# Fitting an antibody to a WYL domain protein

The target was a WYL domain-containing protein from Bacteroidota, possibly just one domain of it. Its site consisted mostly of β-strands, with a neighboring loop and helix, and the binder was an antibody Fv.

Target sequence: AWDGTPFDEYYNNLIGVTKTEKDPVHKVVLQIDPRHAPYVLTKPLHHSQEILKEDEEGTIVSIEVILNFELEREILGFGEHMKVLSPKSLAKKIALRLANAVQGYE

Starting design: VH: EVQLVESGGGLVQPGGSLRLSCAASGFTLRGYLIHWVRQAPGKGLEWVASIFTSTGTSSYADSVKGRFTISADTSKNTAYLQMNSLRAEDTAVYYCARLGFRDKGEDEPLLAFQYWGQGTLVTVSS VL: DIQMTQSPSSLSASVGDRVTITCRASQSIDEFLAWYQQKPGKAPKLLIYSADDLKSGVPSRFSGSRSGTDFTLTISSLQPEDFATYYCQQSKSSPYTFGQGTKVEIK

The two are predicted to dock like this:
């Protein structure tokens, strides 16, 4: 049953619609290479996106979201052009998925 | 190396105004967040304001909203804190600070103040 | 606003002692917690970032740990140069709040 949370508040901190009850909101920190940063800046990944740094090495942004499959899909869609800097658990999960994906092409 | 140097502190009467400067060297200010943190005599640290220098997007502690304005002039590699309607409780050493993004020879999102200036004292007194 | 409750406010210890300082966040801040050391008349110096990552150049006697919203700074064997005030700080969301500080005095 719905727990009384307003609909917009319920989805405020996620990418996509996949949410398990009591999922914590994380600050996710992403580094994007200089060539691809403009796409992320003009079409933010999430309305909470903030720029933390930009220079010739690339752009670092943060978003405040729950960690779900849709987030992982967005990150993986950029391949090597987007790197998860934090949280460490997400970075490890993305690294593992990329390593496993490479084995499928060997 | 990265350095931040504050200036502009001094004695000012309540209700007065003062403008602090944070001169940056060792990096290009454009594209970074710059923060002001203050410390009243004998007291702890209080975050005051921040600005992303490329866009001017800024945020403020409630204690200073409407009275203080943070800005940056990237052509001078300098950030500013304009303080208006000063009160006795604004008496403090004011530091500028920047986040760190490298440690141990690696890109690291420290998200912590790795770089601080020496501070500049603001005294608000009749 | 996220409140950072730091304890103790002061302590006295001898050289060689193990010192523990704690900091509690009023809500989840993930790993976005830093520890700073400040000596009189000086700017704060970053010791620990991301709750438990030791900043390069900081002696290994300093360590950080996290359990939920409780964070701990440990000095395993206190040295004379560790006489200072220590602050925790969250950087999850604005306003970026500090604990009130812990003054470490040598007996």
């Amino acid at each position: 049953a719905w727990d009384g949370t307003p609909f917009d508040e319920y989805y405020n901190n996620l990418i996509g619609v996949t949410k398990t009850e009591k999922d914590p909101v994380h600050k996710v920190v992403l580094q994007i290479d200089p060539r691809h940063a403009p796409y992320v800046l003009t079409k933010p990944l999430h309305h909470s996106q903030e720029i933390l740094k930009e220079d010739e090495e690339g752009t670092i942004v943060s978003i405040e979201v729950i960690l779900n499959f849709e987030l992982e899909r967005e990150i993986l869609g950029f391949g090597e052009h987007m790197k998860v800097l934090s949280p460490k658990s997400l970075a490890k999960k993305i690294a593992l998925r990329l390593a496993n994906a490479v084995q499928g092409y060997e | 190396e990265v350095q931040l140097v504050e200036s502009g502190g001094g004695l000012v009467q309540p209700g007065g105004s003062l403008r602090l400067s944070c001169a940056a060297s060792g990096f290009t200010l454009r594209g970074y967040l710059i923060h002001w943190v203050r410390q009243a005599p004998g007291k702890g640290l209080e975050w005051v304001a921040s600005i992303f220098t490329s866009t001017g997007t800024s945020s403020y502690a409630d204690s200073v909203k409407g009275r203080f304005t943070i800005s940056a002039d990237t052509s001078k590699n300098t950030a500013y804190l304009q303080m208006n309607s000063l009160r006795a409780e604004d008496t403090a050493v004011y530091y500028c600070a920047r986040l760190g993004f490298r440690d141990k020879g690696e890109d690291e999102p420290l998200l912590a103040f790795q770089y601080w200036g020496q501070g500049t004292l603001v005294t608000v007194s009749s | 606003d996220i409140q950072m409750t730091q304890s103790p406010s002061s302590l006295s210890a001898s050289v060689g002692d193990r010192v523990t300082i704690t900091c509690r966040a009023s809500q989840s801040i993930d790993e976005f917690l830093a520890w700073y050391q400040q000596k009189p008349g000086k700017a704060p110096k970053l010791l620990i970032y991301s709750a438990d990552d030791l900043k390069s150049g900081v002696p290994s006697r300093f360590s950080g740990s996290r359990s939920g919203t409780d964070f701990t700074l440990t000095i395993s064997s206190l040295q004379p140069e560790d006489f200072a005030t220590y602050y925790c700080q969250q950087s999850k969301s604005s306003p970026y709040t500090f604990g009130q500080g812990t003054k470490v005095e040598i007996k």

Antibody residues are marked HC (heavy chain) or LC (light chain), and unmarked residues belong to the target. Numbering runs sequentially along each chain. At the outset, the HC mainly covered the strand from I51 to E54, while the LC reached H26, K27, V29 and S86 through K88.

Every structure and binding outcome here was computed, with no laboratory measurement behind it. Each candidate was made from the working design, the best one up to that point.

## 1. HC Y32R/F52V

HC Y32, in CDR-H1, rested against K53, and HC F52, in CDR-H2, covered I51, K53 and E54. The predicted outcome was a loss of binding.

The arginine put a positive charge beside K53, and the valine reached only I51. Repulsion or lost packing could each have been responsible, and neither mutation was kept.

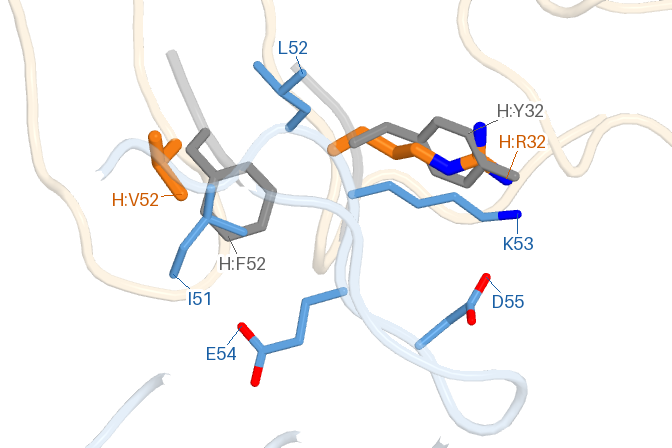
HC Y32R/F52V near I51 through D55, with old side chains gray, new ones orange and target residues blue. The close-ups each come from a single predicted structure, whose polar contacts are dashed; the text goes by what most predictions agree on, which may be fewer bonds.

## 2. HC G31V

HC G31, in CDR-H1, shared a backbone-to-backbone hydrogen bond with E54. Given valine, the candidate was expected to fall far short of the working design and was dropped.

The bond survived and the valine touched E54, so the contacts hardly explained so large a loss. A branched side chain may have strained a loop shape suited to glycine.

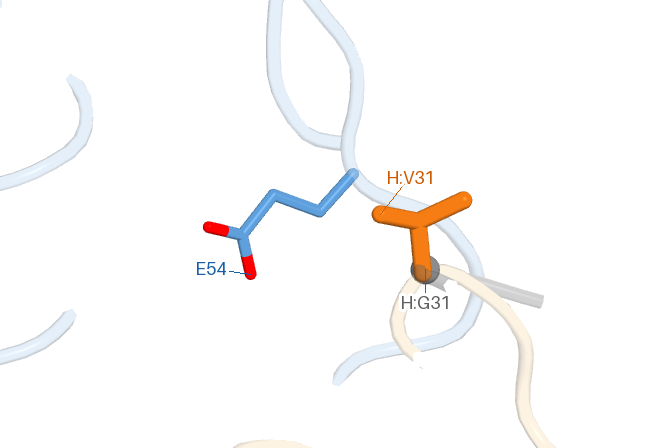
HC G31V beside E54.

## 3. HC G31P

The same glycine, bonded to the E54 backbone, became proline. This seemed highly unfavorable to predicted binding, and glycine stayed.

No reliable bound arrangement emerged. Proline restricts the backbone and lacks an amide hydrogen, either of which might have upset the pairing with E54.

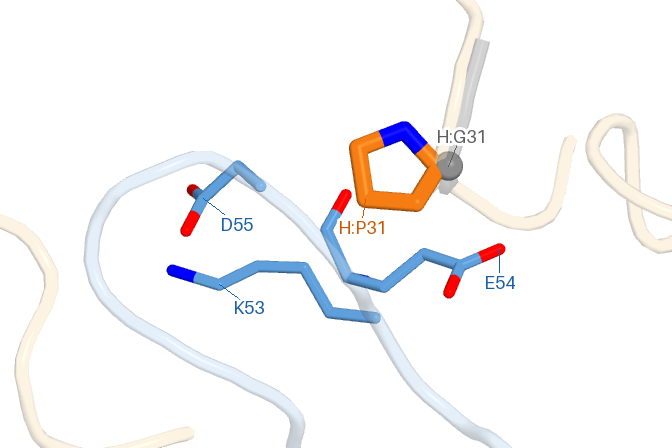
HC G31P laid onto the earlier pose, near K53, E54 and D55.

## 4. HC F101Y/LC D52Y

HC F101, in CDR-H3, lay against L52, K53 and I60, while LC D52, in CDR-L2, formed a salt bridge with K88. After these mutations, the antibody was predicted to bind more loosely, so both were discarded.

HC Y101 hydrogen-bonded to the L52 backbone but left I60, and LC Y52 found no lasting partner. Nearby LC contacts with S86 through K88 also disappeared. Either tyrosine could have caused the decline.

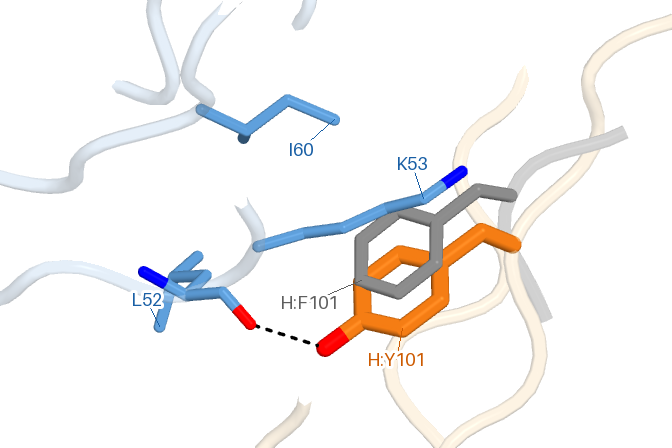
HC F101Y with L52, K53 and I60.

## 5. HC Y32P/F101L

Both original rings touched K53, and HC F101 also met L52 and I60. The computed result was a large loss of binding, and the pair was set aside.

The complex could not be modelled with confidence. Removing both rings may have stripped away packing, or proline may have distorted CDR-H1.

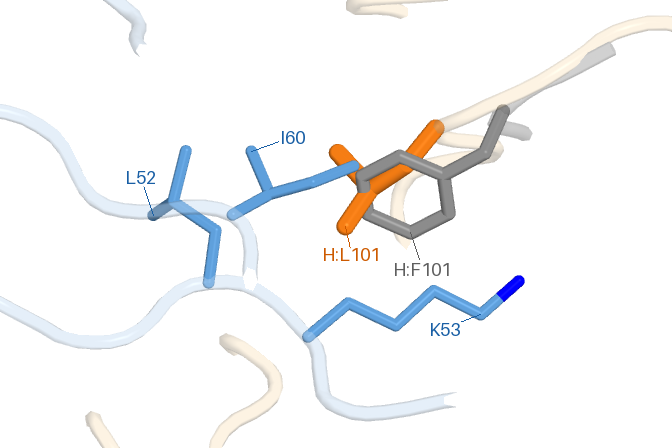
HC F101L with L52, K53 and I60.

## 6. LC K92N

LC K92, in CDR-L3, lay along H26 and K27, hydrogen-bonding to the V25 backbone and, through its own backbone, to K27. With asparagine, the candidate was expected to surpass the working design, and it took over that role.

LC N92 only grazed K27 and E64, while LC E31 traded a hydrogen bond with S86 for packing against K88. Removing a positive charge beside K27 may have outweighed the lost contacts.

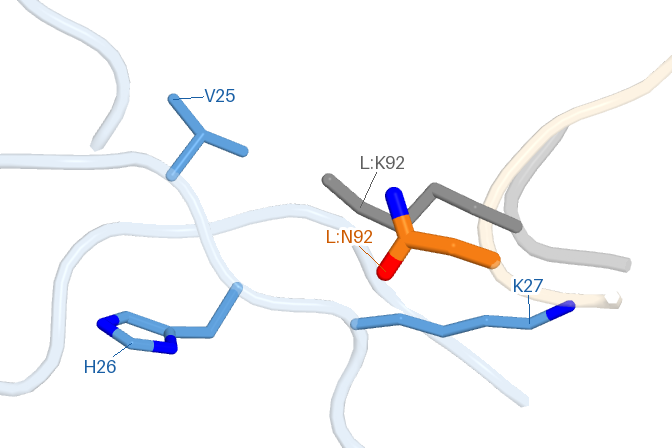
LC K92N beside V25, H26 and K27.

## 7. HC L29V

HC L29, in CDR-H1, had no persistent target contact. Shortening it seemed inconsequential for predicted binding.

Valine also stayed clear of the target, which probably explained the result. It was not carried forward.

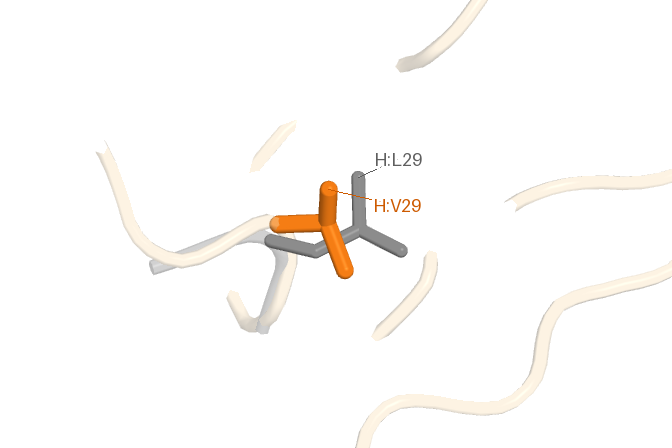
HC L29V, with no target residue close enough to draw.

## 8. HC L33W/T55K

HC L33, in CDR-H1, touched L52, whereas HC T55, in CDR-H2, had no regular partner. After both mutations, the antibody was predicted to bind more tightly and became the working design.

The tryptophan spanned E50 and L52 and hydrogen-bonded to the I51 backbone, while the lysine merely brushed I51. LC Y96 also gained a hydrogen bond to K27. An indole offers both a broad surface and a hydrogen-bond donor, plausibly suiting this strand, but neither mutation was tried alone.

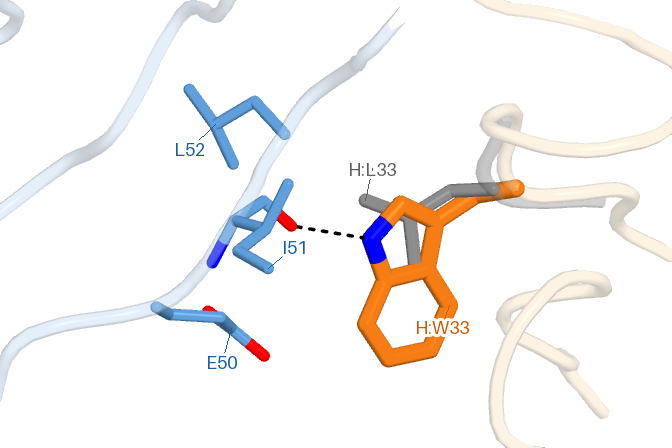
HC L33W with E50, I51 and L52.

## 9. HC D107G/LC E31D

HC D107, in CDR-H3, hydrogen-bonded to Q31. LC E31, in CDR-L1, touched P87 and K88 and bonded to the K88 backbone. The modelled outcome was no real change in binding, and neither mutation was adopted.

Glycine gave up Q31, suggesting that contact was dispensable, while the shorter LC acid kept its hold on K88.

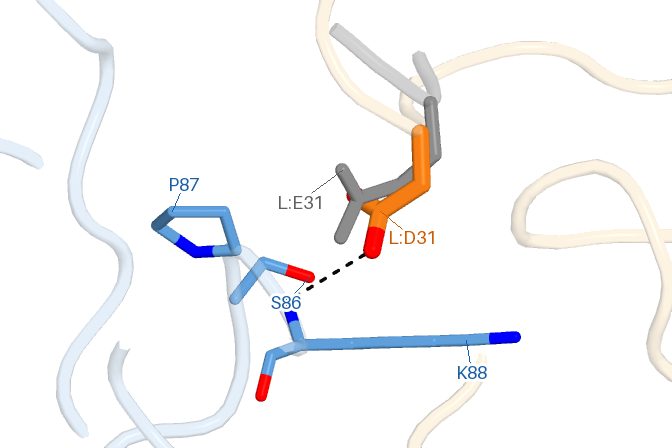
LC E31D beside S86, P87 and K88.

## 10. LC K55L

LC K55, in CDR-L2, made no sustained contact with the target. Given leucine, the candidate was expected to equal the working design, which stayed in place.

Leucine made none either, so this charge probably mattered little.

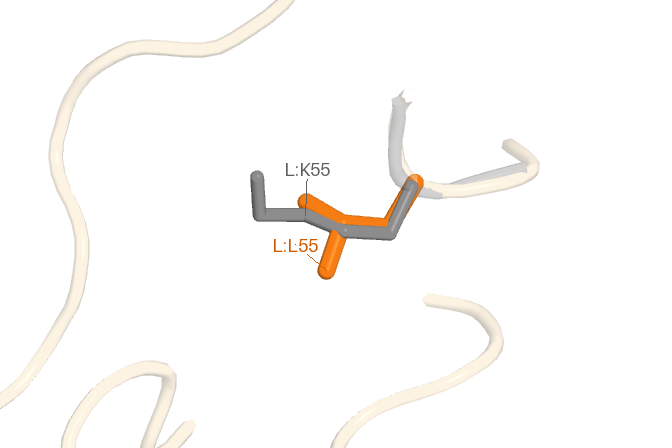
LC K55L, with no target residue in drawing range.

## 11. HC S58T/K104P

Neither HC S58, in CDR-H2, nor HC K104, in CDR-H3, consistently engaged the target. The pair appeared neutral for computed binding and was not retained.

Both replacements remained out of contact. HC D107 let go of Q31, again suggesting a minor interaction.

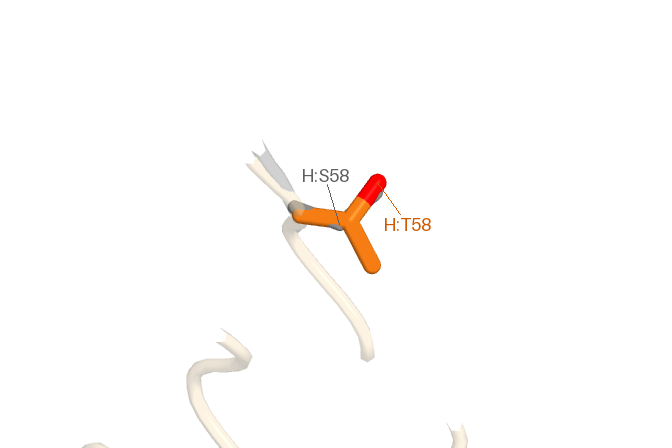
HC S58T, with no target residue near enough to show.

## 12. HC G31E

Glutamate replaced the CDR-H1 glycine that paired with the E54 backbone. Afterward, the antibody was predicted to bind more loosely, and the mutation was rejected.

The bond persisted and the side chain touched E54 and D55, bringing like charges together at D55. Repulsion may have contributed, but the losses with valine and proline pointed to a broader preference for glycine's size or flexibility.

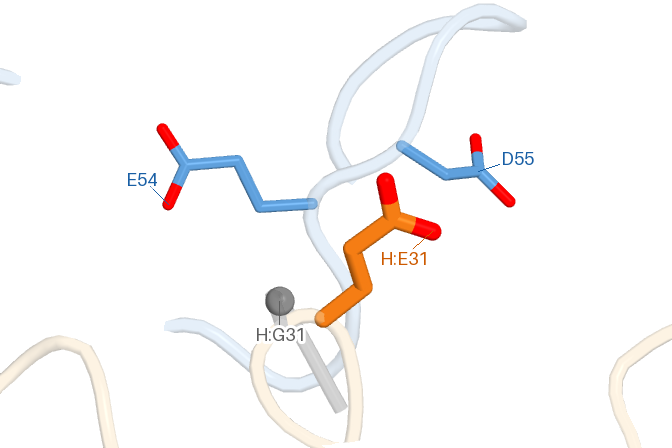
HC G31E beside E54 and D55.

## 13. HC E106S/LC E31D

HC E106, in CDR-H3, had no stable partner, while LC E31 sat against P87 and K88. The result was essentially unchanged predicted binding, so the working design stood.

The serine stayed unengaged. LC D31 touched K88 and this time hydrogen-bonded to S86, suggesting that either acid could fit here.

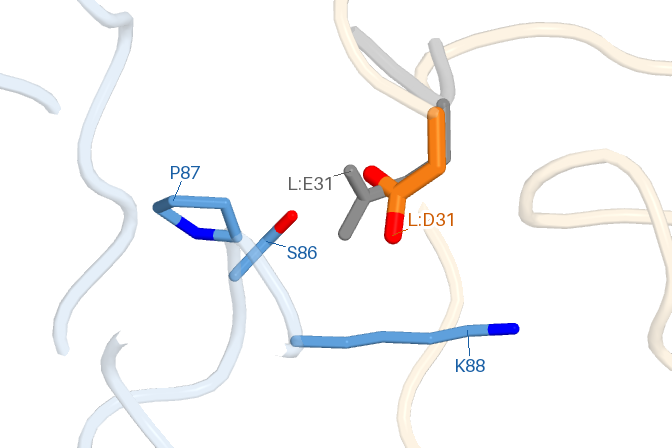
LC E31D with S86, P87 and K88.

## 14. HC L111F/LC E31M

HC L111, in CDR-H3, skimmed K27, V29 and L52, and LC E31 held P87 and K88. With these mutations, the candidate was expected to bind less well than the working design and was dropped.

The phenylalanine settled against all three neighbors, but the methionine lost contact and the antibody shifted. The ring may have displaced it, or losing the acid may have loosened the K88 side.

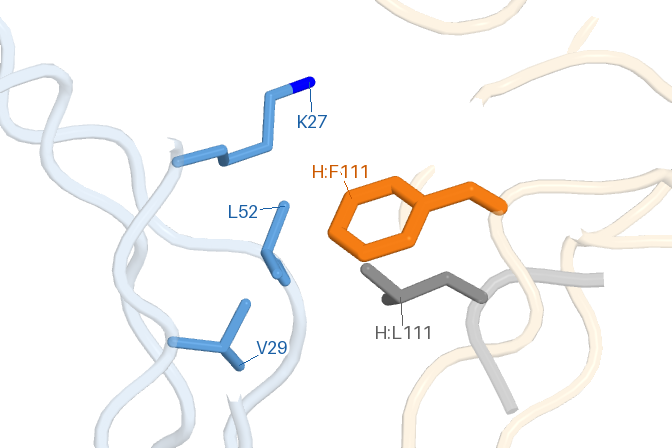
HC L111F with K27, V29 and L52.

## 15. LC D52E

LC D52 formed a salt bridge with K88. Lengthening it seemed to make no difference to predicted binding, and aspartate was retained.

The glutamate made no lasting contact, so this bridge appeared dispensable, perhaps because LC D53 also paired with K88.

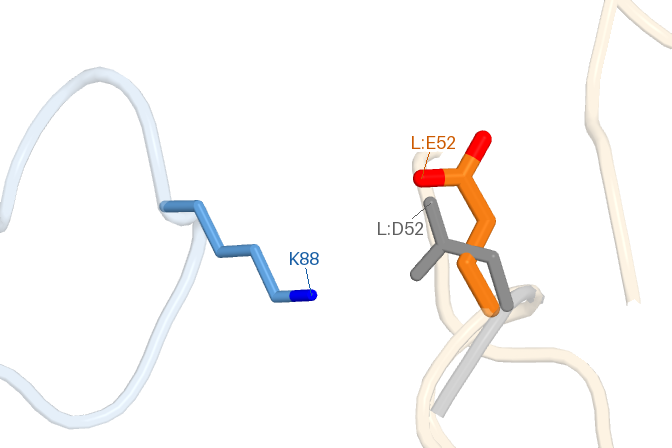
LC D52E near K88.

## 16. HC E108K

HC E108, in CDR-H3, had no consistent target contact. After the charge reversal, the antibody was predicted to bind more tightly and became the working design.

The lysine found no partner either, while HC D107 lost Q31 and HC P109 lost S86. Contacts did not explain the gain, though longer-range attraction to the target's acidic residues was a possibility.

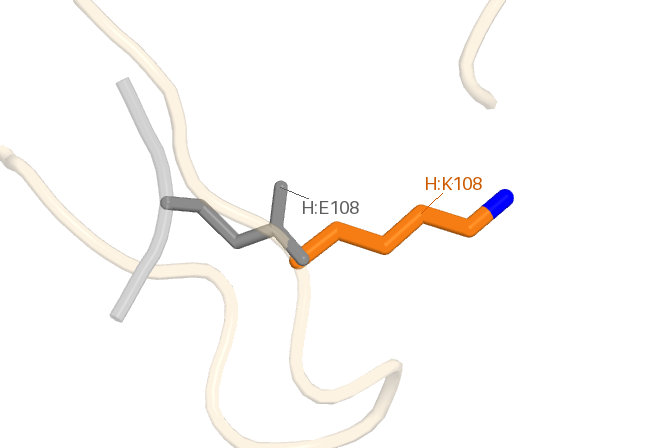
HC E108K, with the old binder laid onto the new pose and no target residue close enough to draw.

## 17. LC D52W

Tryptophan replaced LC D52, still salt-bridged to K88. The predicted outcome was weaker binding, and the mutation was discarded.

The ring only grazed K88. Because glutamate had lost the bridge harmlessly, aromatic bulk or the missing negative charge was the likelier cause, consistent with the earlier candidate containing LC D52Y.

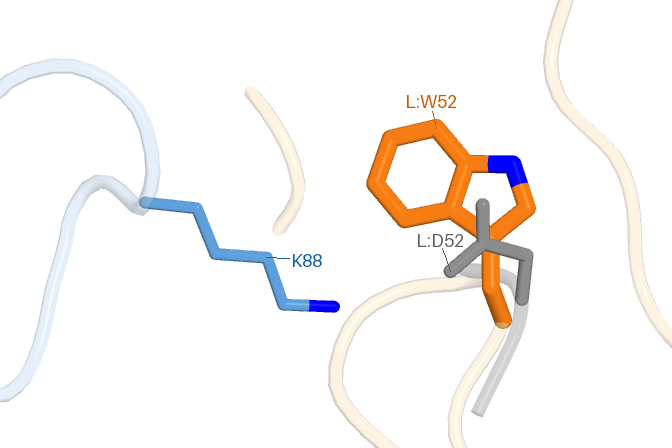
LC D52W near K88.

## The final design and what the target wants

The best design came from candidate 16 and carried HC L33W/T55K/E108K and LC K92N. Its predicted binding was far better than the starting antibody's.

Final design: VH: EVQLVESGGGLVQPGGSLRLSCAASGFTLRGYWIHWVRQAPGKGLEWVASIFTSKGTSSYADSVKGRFTISADTSKNTAYLQMNSLRAEDTAVYYCARLGFRDKGEDKPLLAFQYWGQGTLVTVSS VL: DIQMTQSPSSLSASVGDRVTITCRASQSIDEFLAWYQQKPGKAPKLLIYSADDLKSGVPSRFSGSRSGTDFTLTISSLQPEDFATYYCQQSNSSPYTFGQGTKVEIK

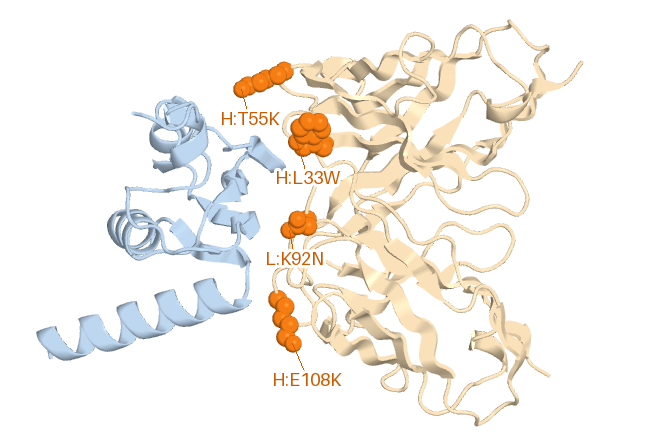
The whole final complex, with the target pale blue, the binder pale orange and side chains that differ from the start as orange spheres.

Along the strand from I51 to D55, the predictions favored backbone hydrogen bonds surrounded by aromatic packing. HC G31 paired with E54, and every replacement tried there did worse. HC Y32 covered K53 and D55, HC W33 engaged I51 and L52, HC F52 met I51 and E54, and HC F101 reached L52, K53 and I60. These aromatic positions were only changed in pairs of mutations, so their individual worth remained uncertain.

Around K88, the predictions favored acids at LC 31 and LC 52, with either length tolerated, alongside the unchanged LC D53. Around H26 and K27, held by LC D30, LC F32, LC S91 and LC Y96, they preferred neutral asparagine to lysine at LC 92. They also preferred lysine to glutamate at HC 108, despite its lack of direct contact.

The predictions argued against any departure from glycine at HC 31 and against large aromatics at LC 52. More tentatively, they discouraged shrinking the HC rings or placing positive charges right beside K27 or K53.